The target is the phage antirepressor KilAC domain-containing protein from Veillonella.

Target sequence: MAEYEPKVDYVDKILSSTNSMTVTQIAADYGLSAKALNKILHDAHIQRSVNGQWILYSDLMRKGYTKTKTHTYMTTDGRLECKASTRWTQKGRLMIHELLKKLGINAVCEEVA

Starting binder sequence: QKKHHYSYIYDDMLEIINDIEDEVFDLLDDSPGDDGLRRKYTEMIEMMKDMKKFIRKKKKAAQ

Here is the predicted structure of the unmutated complex.
């Protein structure tokens, strides 16, 4: 008898990755646009928009869901500048996965064919 | 109303530009030692900063 082909477990994929991710990268795993995922997170009271930038609510900021990635670069006029950007940690991706699961949204690799 | 519609569009544009900017910063980080490519990415970042500044000004004027 042929072995049942196992469903790919997206939680295992998250756990095997050490890299933090942008919302665009995470959303792609669910067949969502970054805009759609950000709206879901907003409607779930996880984040709010300030001038087109998404910021976690303060009660969630210390839970390890995101981390700051700092970029240092030289401007074209020779100034050294820093830019901080937000990335989602493994813990944050697990929280997003549970939220999306409750909403009936599965990772593309978990869907039954 | 026309003014309300443009304010919504400006928010969408800012969000999209911020997403692109994040990806360009990653490309910049992944380009150590390629001074030509790093200059191009830096030019893109500076262009996006100018676009956001203009869009924020237009958004404020539409309120």
């Amino acid at each position: 008898m042929a072995e049942y082909e196992p469903k790919v477990d997206y939680v295992d994929k998250i756990l095997s990755s050490t890299n933090s991710m942008t919302v665009t990268q995470i959303a792609a795993d669910y067949g969502l646009s970054a805009k759609a995922l950000n709206k879901i997170l907003h409607d779930a009271h996880i984040q709010r928009s300030v001038n087109g930038q998404w910021i976690l609510y303060s009660d969630l900021m210390r839970k390890g869901y995101t981390k700051t990635k700092t970029h240092t670069y030289m401007t074209t006029d020779g100034r050294l500048e820093c830019k901080a950007s937000t990335r989602w940690t493994q813990k944050g991706r697990l929280m997003i996965h549970e939220l999306l699961k409750k909403l009936g949204i599965n990772a593309v690799c978990e869907e039954v064919a | 109303q026309k003014k309300h519609h443009y304010s919504y569009i400006y928010d969408d544009m800012l969000e999209i530009i911020n997403d692109i900017e994040d990806e360009v910063f990653d490309l910049l980080d992944d380009s150590p030692g390629d001074d030509g490519l790093r200059r191009k990415y830096t030019e893109m970042i500076e262009m996006m900063k100018d676009m956001k500044k203009f869009i924020r000004k237009k958004k404020k004027a539409a309120q």

Every structure and binding change described here is a computational prediction, not a laboratory measurement.

Binder E21 forms a salt bridge with target K83, D26 pairs with target K69 and R87, and R56 grazes target N51. Does E21Y/D26Q/R56T make this binder stickier to the target?

Result: No, it is predicted to be less sticky, and the starting design remains the running best. The mutant has no reliable bound pose. Removing acids that face basic target residues is a plausible cause, though the substitutions cannot be judged separately.

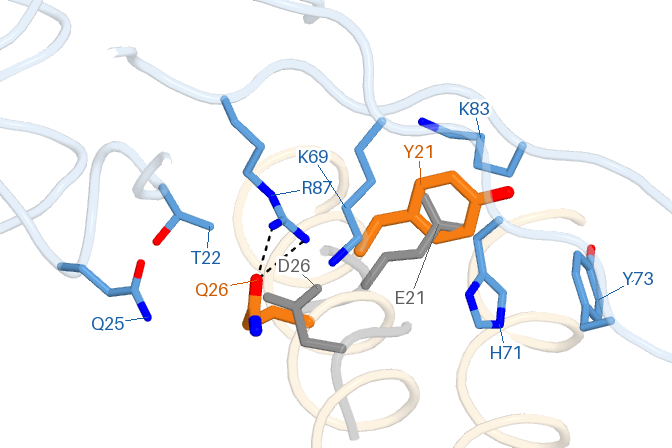
Binder D26Q and E21Y near target K69, K83 and R87, with old side chains gray, new ones orange and target residues blue. These views use one predicted model apiece and draw its polar contacts as dashes; the discussion ignores those that don't recur across predictions.

Binder E21 pairs with target K83, D22 lies at the edge of target S85 and R87, and K59 brushes target N51. What's the binding verdict on E21L/D22N/K59N?

Result: Unfavorable, with weaker predicted binding. No dependable pose emerges, so any explanation is tentative, but the binder gives up negative charge beside a positive part of the target.

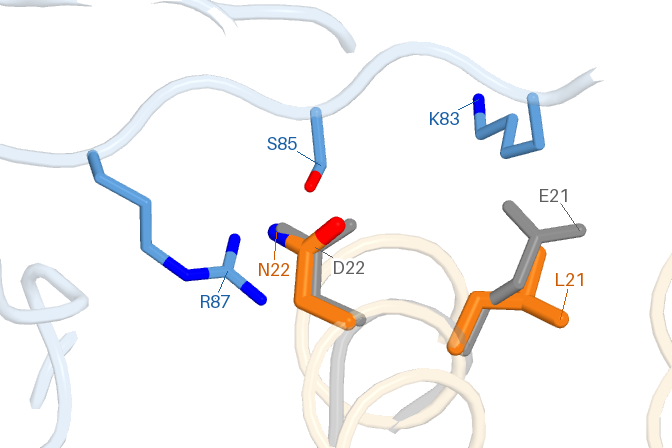
Binder D22N and E21L beside target K83, S85 and R87.

Binder F25 rests against target H71, Y73 and K83, while K49 and R56 only skim target Y73 and N51, respectively. Will F25R/K49R/R56K let the binder engage the target more strongly?

Result: No, far less strongly in the prediction, and its placement is uncertain. F25R is the likeliest cause, since it puts a positive charge in a packing site beside target K83, whereas the other swaps are conservative.

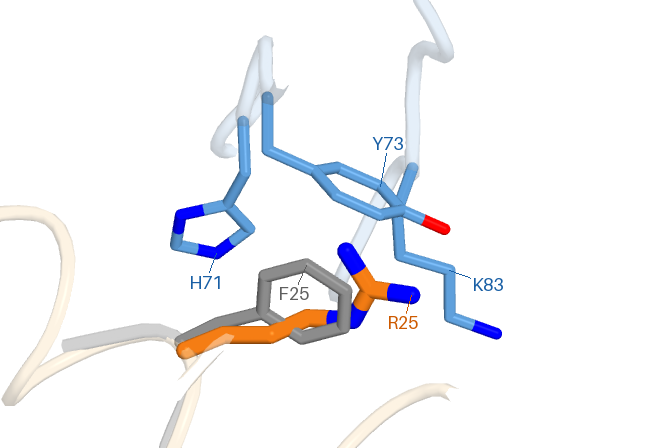
Binder F25R, overlaid on the earlier pose, with target H71, Y73 and K83.

Binder D19 lightly touches target T24 and A34, F25 sits on target H71, Y73 and K83, and D35 has no lasting contact. Is D19L/F25L/D35N deleterious to binding?

Result: No, it is predicted to be advantageous, and this mutant becomes the running best. Binder L19 packs against target A34, L25 keeps the phenylalanine's partners, and N35 stays out of contact. Binder K59 also gains a hydrogen bond to target N51. The nonpolar contact at 19 may explain the gain, and position 25 evidently does not need a ring.

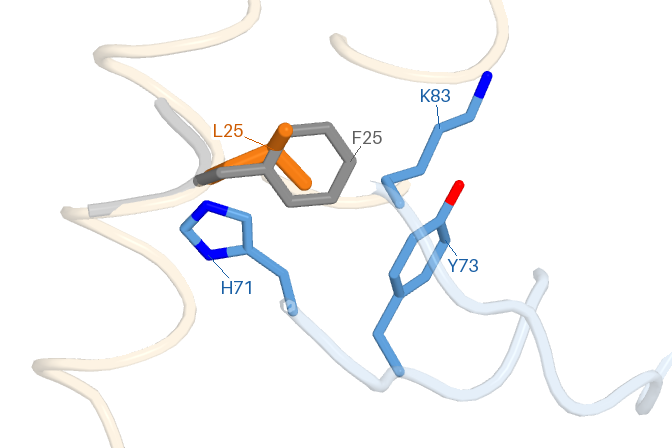
Binder F25L against target H71, Y73 and K83.

Binder L14 leans on target N51 and I45 on target Y73. Binder E46 packs against target T75 and T76 and hydrogen-bonds to the latter's backbone and side chain. Would you expect L14Q/I45M/E46L to help the binder engage the target?

Result: No, it should hinder engagement. Binder Q14 and M45 keep their partners, but L46 touches only target T75. Leucine's side chain cannot hydrogen-bond, and losing the hold on target T76 probably outweighs new contacts from binder E21 and D22 to target K83.

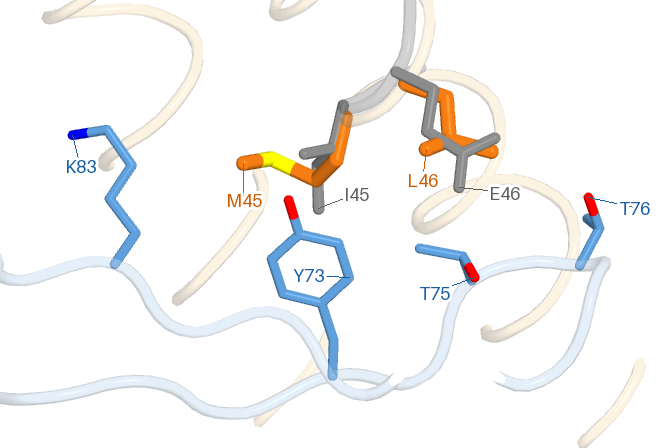
Binder E46L and I45M near target Y73, T75, T76 and K83.

Binder K2 has no steady partner, E21 pairs with target K83, and T42 lies against target Y73 and T75. Does K2L/E21Q/T42I make the binder stickier?

Result: No, it is predicted to be about equally sticky, and the running best stands. Binder L2 remains away from the interface, Q21 loses the salt bridge, and I42 packs where threonine did. Either that bridge matters little or the more hydrophobic isoleucine offsets its loss.

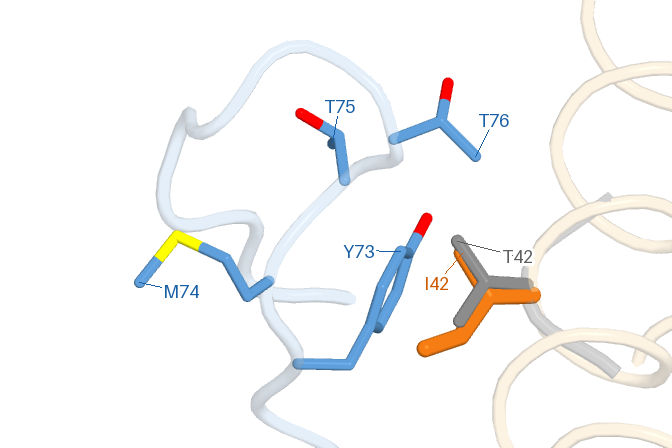
Binder T42I beside target Y73, T75 and T76.

Binder D22 just reaches target S85, T42 packs against target Y73 and T75, and K49 grazes target E81. What's the binding verdict on D22E/T42I/K49D?

Result: Favorable, with stronger predicted binding, making this the new running best. Binder E22 meets target T22, I42 keeps the threonine's partners, and D49 forms a salt bridge with target K83. Some packing on target Y73 and T75 is lost elsewhere. Since T42I also appeared in a neutral mutant, the charge reversal at 49 is an attractive, though unisolated, explanation.

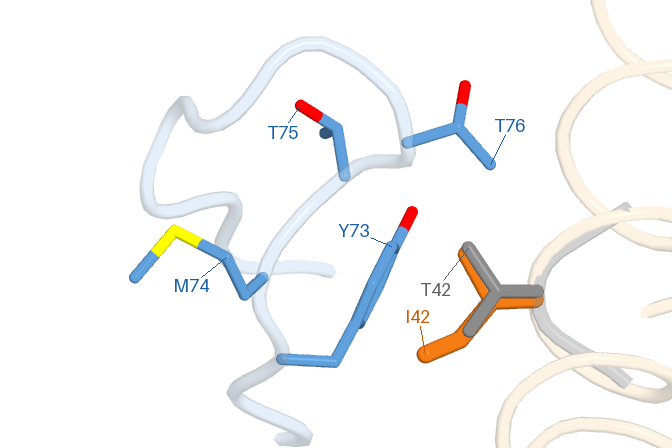
Binder T42I with target Y73, M74, T75 and T76.

Binder D11 skims target G52, N18 hydrogen-bonds to that glycine's backbone, and L25 packs against target H71 and K83. Will D11K/N18Q/L25A let the binder engage the target more strongly?

Result: No, much less strongly by prediction, with no trustworthy pose. Alanine is probably too small for the space that leucine or phenylalanine fills at 25, although the other substitutions may contribute.

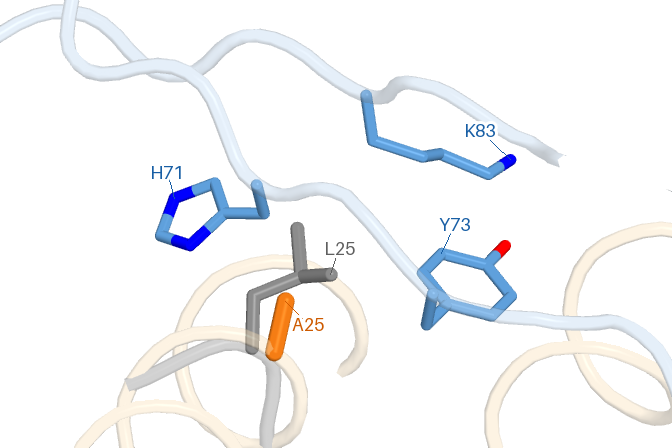
Binder L25A, overlaid on the earlier pose, with target H71, Y73 and K83.

Binder E15 packs against and hydrogen-bonds to target W54, N18 bonds to the target G52 backbone, and E46 both bonds to and rests on target T76. Is E15D/N18D/E46D deleterious to binding?

Result: Yes, it is predicted to be severely deleterious. Binder D15 keeps its contacts, D46 keeps the hydrogen bonds but not the packing, and D18 loses its bond. Unlike asparagine, aspartate cannot donate a hydrogen bond to a backbone carbonyl, and it is shorter than glutamate. Still, these modest contact changes only partly explain so large a drop.

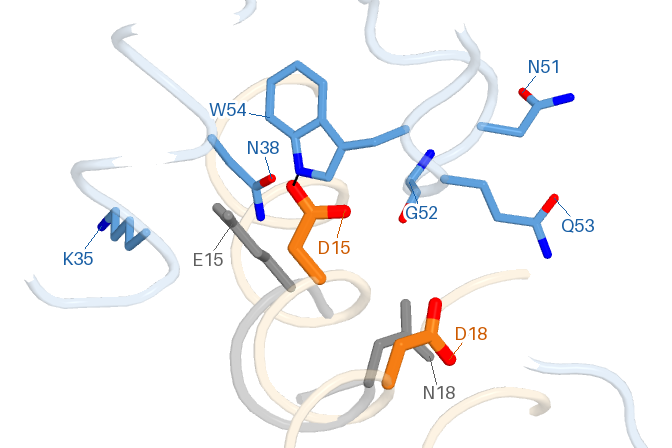
Binder E15D and N18D near target G52, Q53 and W54.

Binder E21 packs and pairs with target K83, E22 touches target T22, and I42 sits on target Y73 and T75. Would you expect E21Q/E22D/I42V to help the binder engage the target?

Result: No, predicted engagement seems unaffected, so the running best is unchanged. Binder Q21 still lies against target K83, D22 meets target S85, and V42 keeps the isoleucine's partners. Binder L25 and I45 regain target Y73. The salt bridge at 21 again looks dispensable, and valine seems sufficient at 42.

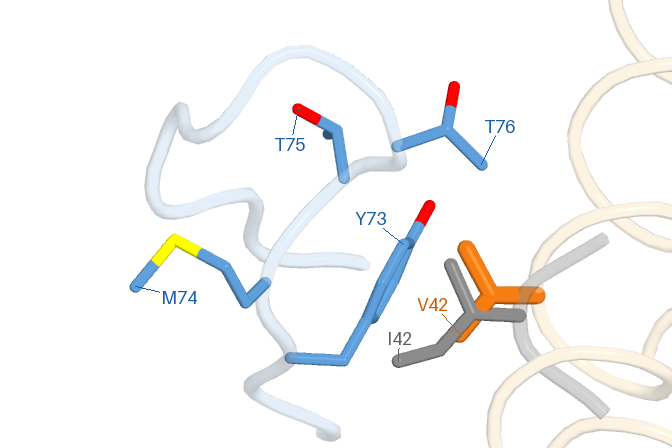
Binder I42V beside target Y73, T75 and T76.

Binder D11 brushes target G52, D12 forms a salt bridge with target K35, and N18 bonds to the target G52 backbone. Does D11N/D12Y/N18Q make the binder stickier?

Result: No, it is modelled as about equally sticky and is not carried forward. Binder N11 still only brushes target G52, Y12 hydrogen-bonds to and packs against target K35, and Q18 trades its backbone bond for packing on target Q53. The new contacts appear to balance the old. Tolerance of N18Q here also points toward L25A or D11K as the earlier problem.

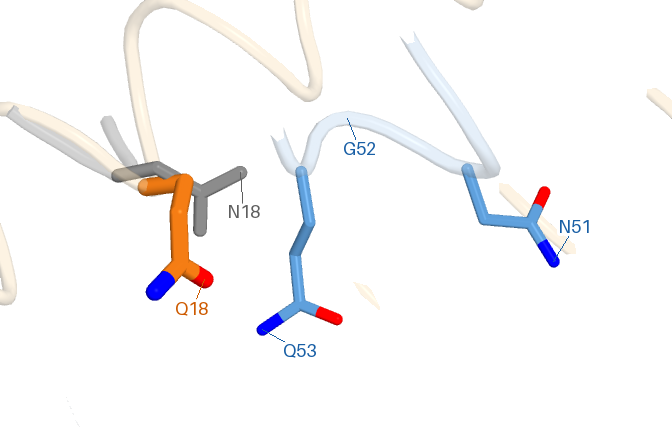
Binder N18Q near target N51, G52 and Q53.

Binder I16 and I20 make no steady target contact, and E21 packs and pairs with target K83. What's the binding verdict on I16T/I20T/E21Q?

Result: Favorable, as predicted binding is stronger, and this mutant becomes the running best. Binder T16 hydrogen-bonds to target K35, T20 makes no lasting contact, and Q21 stays against target K83. Binder E15 adds contacts with target K35 and N38, and R56 settles on target N51. Because E21Q appeared in neutral mutants, the gain plausibly comes from the polar network around target K35.

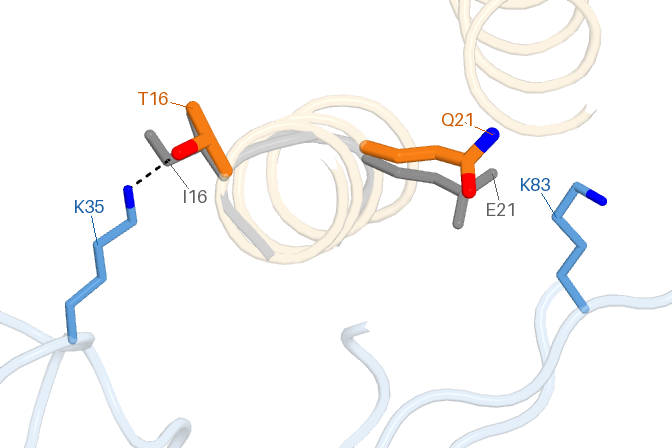
Binder E21Q and I16T with target K83 and K35.

Binder N18 hydrogen-bonds to the target G52 backbone, E46 to target T76, and K59 to target N51. Will N18H/E46T/K59Y let the binder engage the target more strongly?

Result: No, less strongly, according to the prediction. Binder H18 packs against target Q53, while T46 and Y59 lose steady contact. Glutamine made the same trade at 18 without evident harm, so the losses at 46 and 59 are the likelier causes.

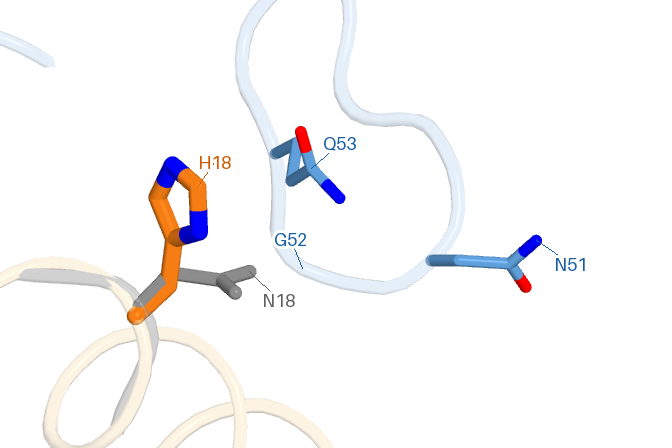
Binder N18H near target N51, G52 and Q53.

Binder E15 packs against target K35 and W54 and bonds to target N38 and W54. Binder D26 pairs with target K69 and R87, and I42 rests on target Y73 and T75. Is E15P/D26T/I42M deleterious to binding?

Result: Yes, it is predicted to be highly deleterious, and no convincing pose is found. Proline tends to disrupt a helix and cannot supply glutamate's hydrogen bonds, while threonine at 26 cannot form salt bridges. Either could account for the loss.

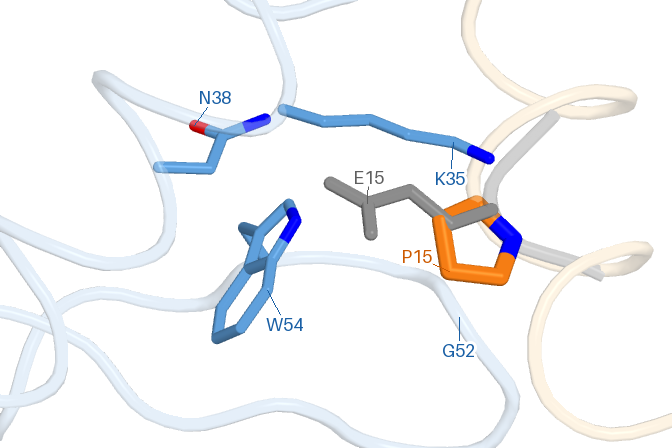
Binder E15P, overlaid on the earlier pose, with target K35, N38 and W54.

Binder N18 bonds to the target G52 backbone, D29 pairs with target K69 and bonds to target H71, and E46 holds target T76. Would you expect N18F/D29K/E46K to help the binder engage the target?

Result: No, it should hinder engagement greatly, and the predicted pose is unreliable. Lysine at 29 would face the like charge of target K69, and neither of the other replacements can accept a side-chain hydrogen bond.

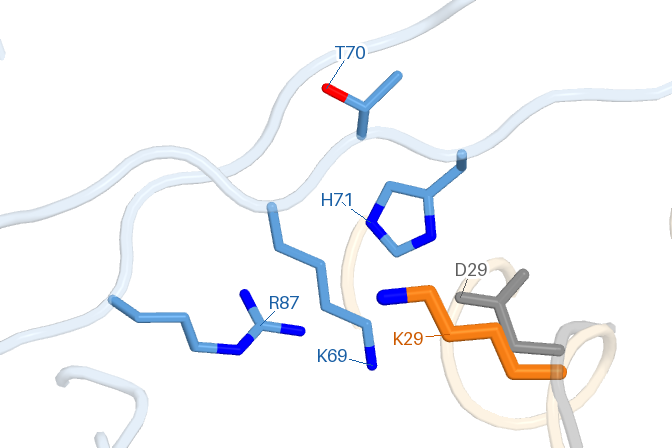
Binder D29K, overlaid on the earlier pose, with target K69, H71 and R87.

Binder E15 contacts target K35, N38 and W54, E22 lies on target S85, and I45 packs against target K83. Does E15D/E22Q/I45D make the binder stickier?

Result: No, it is predicted to be less sticky. Binder D15 loses its bond to target N38 and its packing on target W54, while Q22 stays on target S85. Binder D45 gains a bond to target Y73 and a salt bridge with target K83, but Q21 and R56 lose their packing. The shorter reach at 15 may cost more than the new polar contacts return.

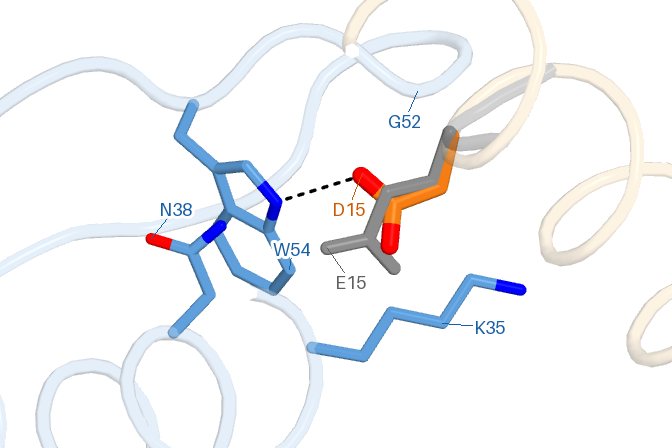
Binder E15D near target K35, N38 and W54.

Binder L14 rests on target N51, E15 contacts target K35, N38 and W54, and D49 pairs with target K83. What's the binding verdict on L14M/E15A/D49F?

Result: Unfavorable, with much weaker predicted binding and no dependable pose. Stripping the carboxylates from 15 and 49 removes polar anchors on both binder helices, which probably matters more than the mild change at 14.

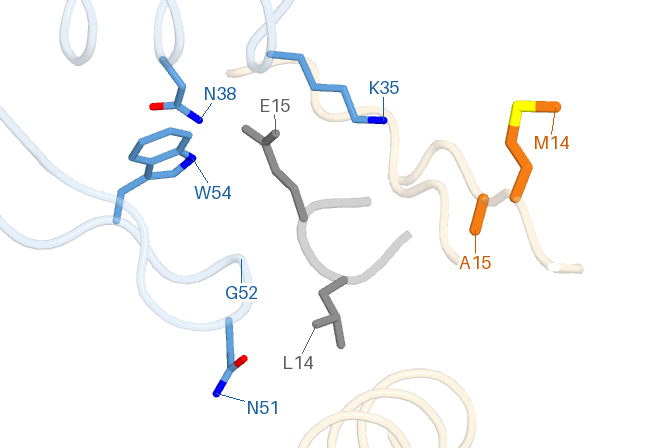
Binder E15A and L14M, overlaid on the earlier pose, with target K35, N38, N51 and W54.

Binder E22 touches target S85, D29 pairs with target K69 and bonds to target H71, and K59 bonds to target N51. Will E22L/D29E/K59Q let the binder engage the target more strongly?

Result: No, it is predicted to engage less strongly. Binder L22 keeps target S85, but Q59 barely reaches target N51. Binder E29 still bonds to target H71, yet packs against target K69 without a salt bridge. The lost polar contacts are the likely cause, suggesting that length matters at 29 as well as charge.

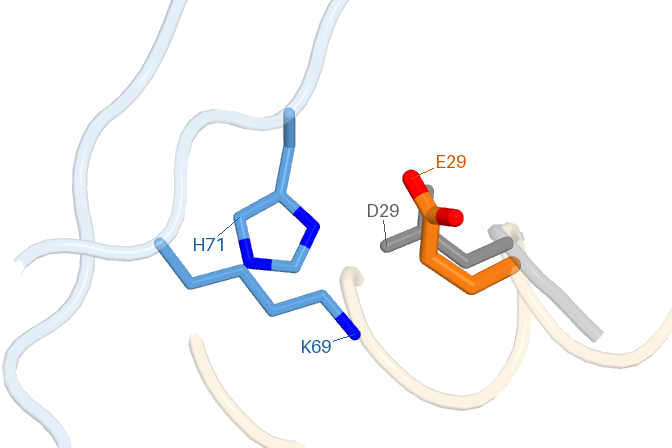
Binder D29E beside target K69 and H71.

The best design overall combines D19L/F25L/D35N, D22E/T42I/K49D and I16T/I20T/E21Q. It has a confidently modelled interface and is predicted to bind far better than the starting design.

Final binder sequence: QKKHHYSYIYDDMLETINLTQEEVLDLLDDSPGDNGLRRKYIEMIEMMDDMKKFIRKKKKAAQ

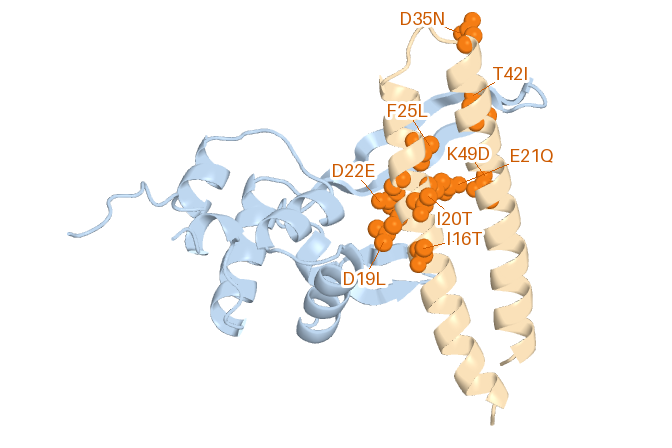
The final complex, with the target pale blue, the binder pale orange and side chains that differ from the start as orange spheres.

Because substitutions always come in groups, the preferences at individual positions are inferences. The predictions favor a nonpolar core against target H71, Y73, T75 and K83, with leucine or phenylalanine at binder 25, isoleucine or valine at 42, and L28 and I45 alongside. Binder L19 adds packing on target A34.

Around that core, they favor well-placed acids: binder D26 and D29 facing target K69, with D26 also reaching target R87, and binder D49 facing target K83. Glutamate is preferred at binder 15, for target K35, N38 and W54, and at 46, for target T76. Every mutant that changes either one, even to aspartate, is predicted to bind more weakly. Binder T16 and K59 supply hydrogen bonds to target K35 and N51. There is more freedom at binder 12 (aspartate or tyrosine), 18 (asparagine or glutamine), 21 (glutamate or glutamine) and 22 (either acid).

The predictions disfavor positive charge at binder 25 or 29, a tiny side chain at 25, proline at 15, and removing or resizing the acids that anchor the interface.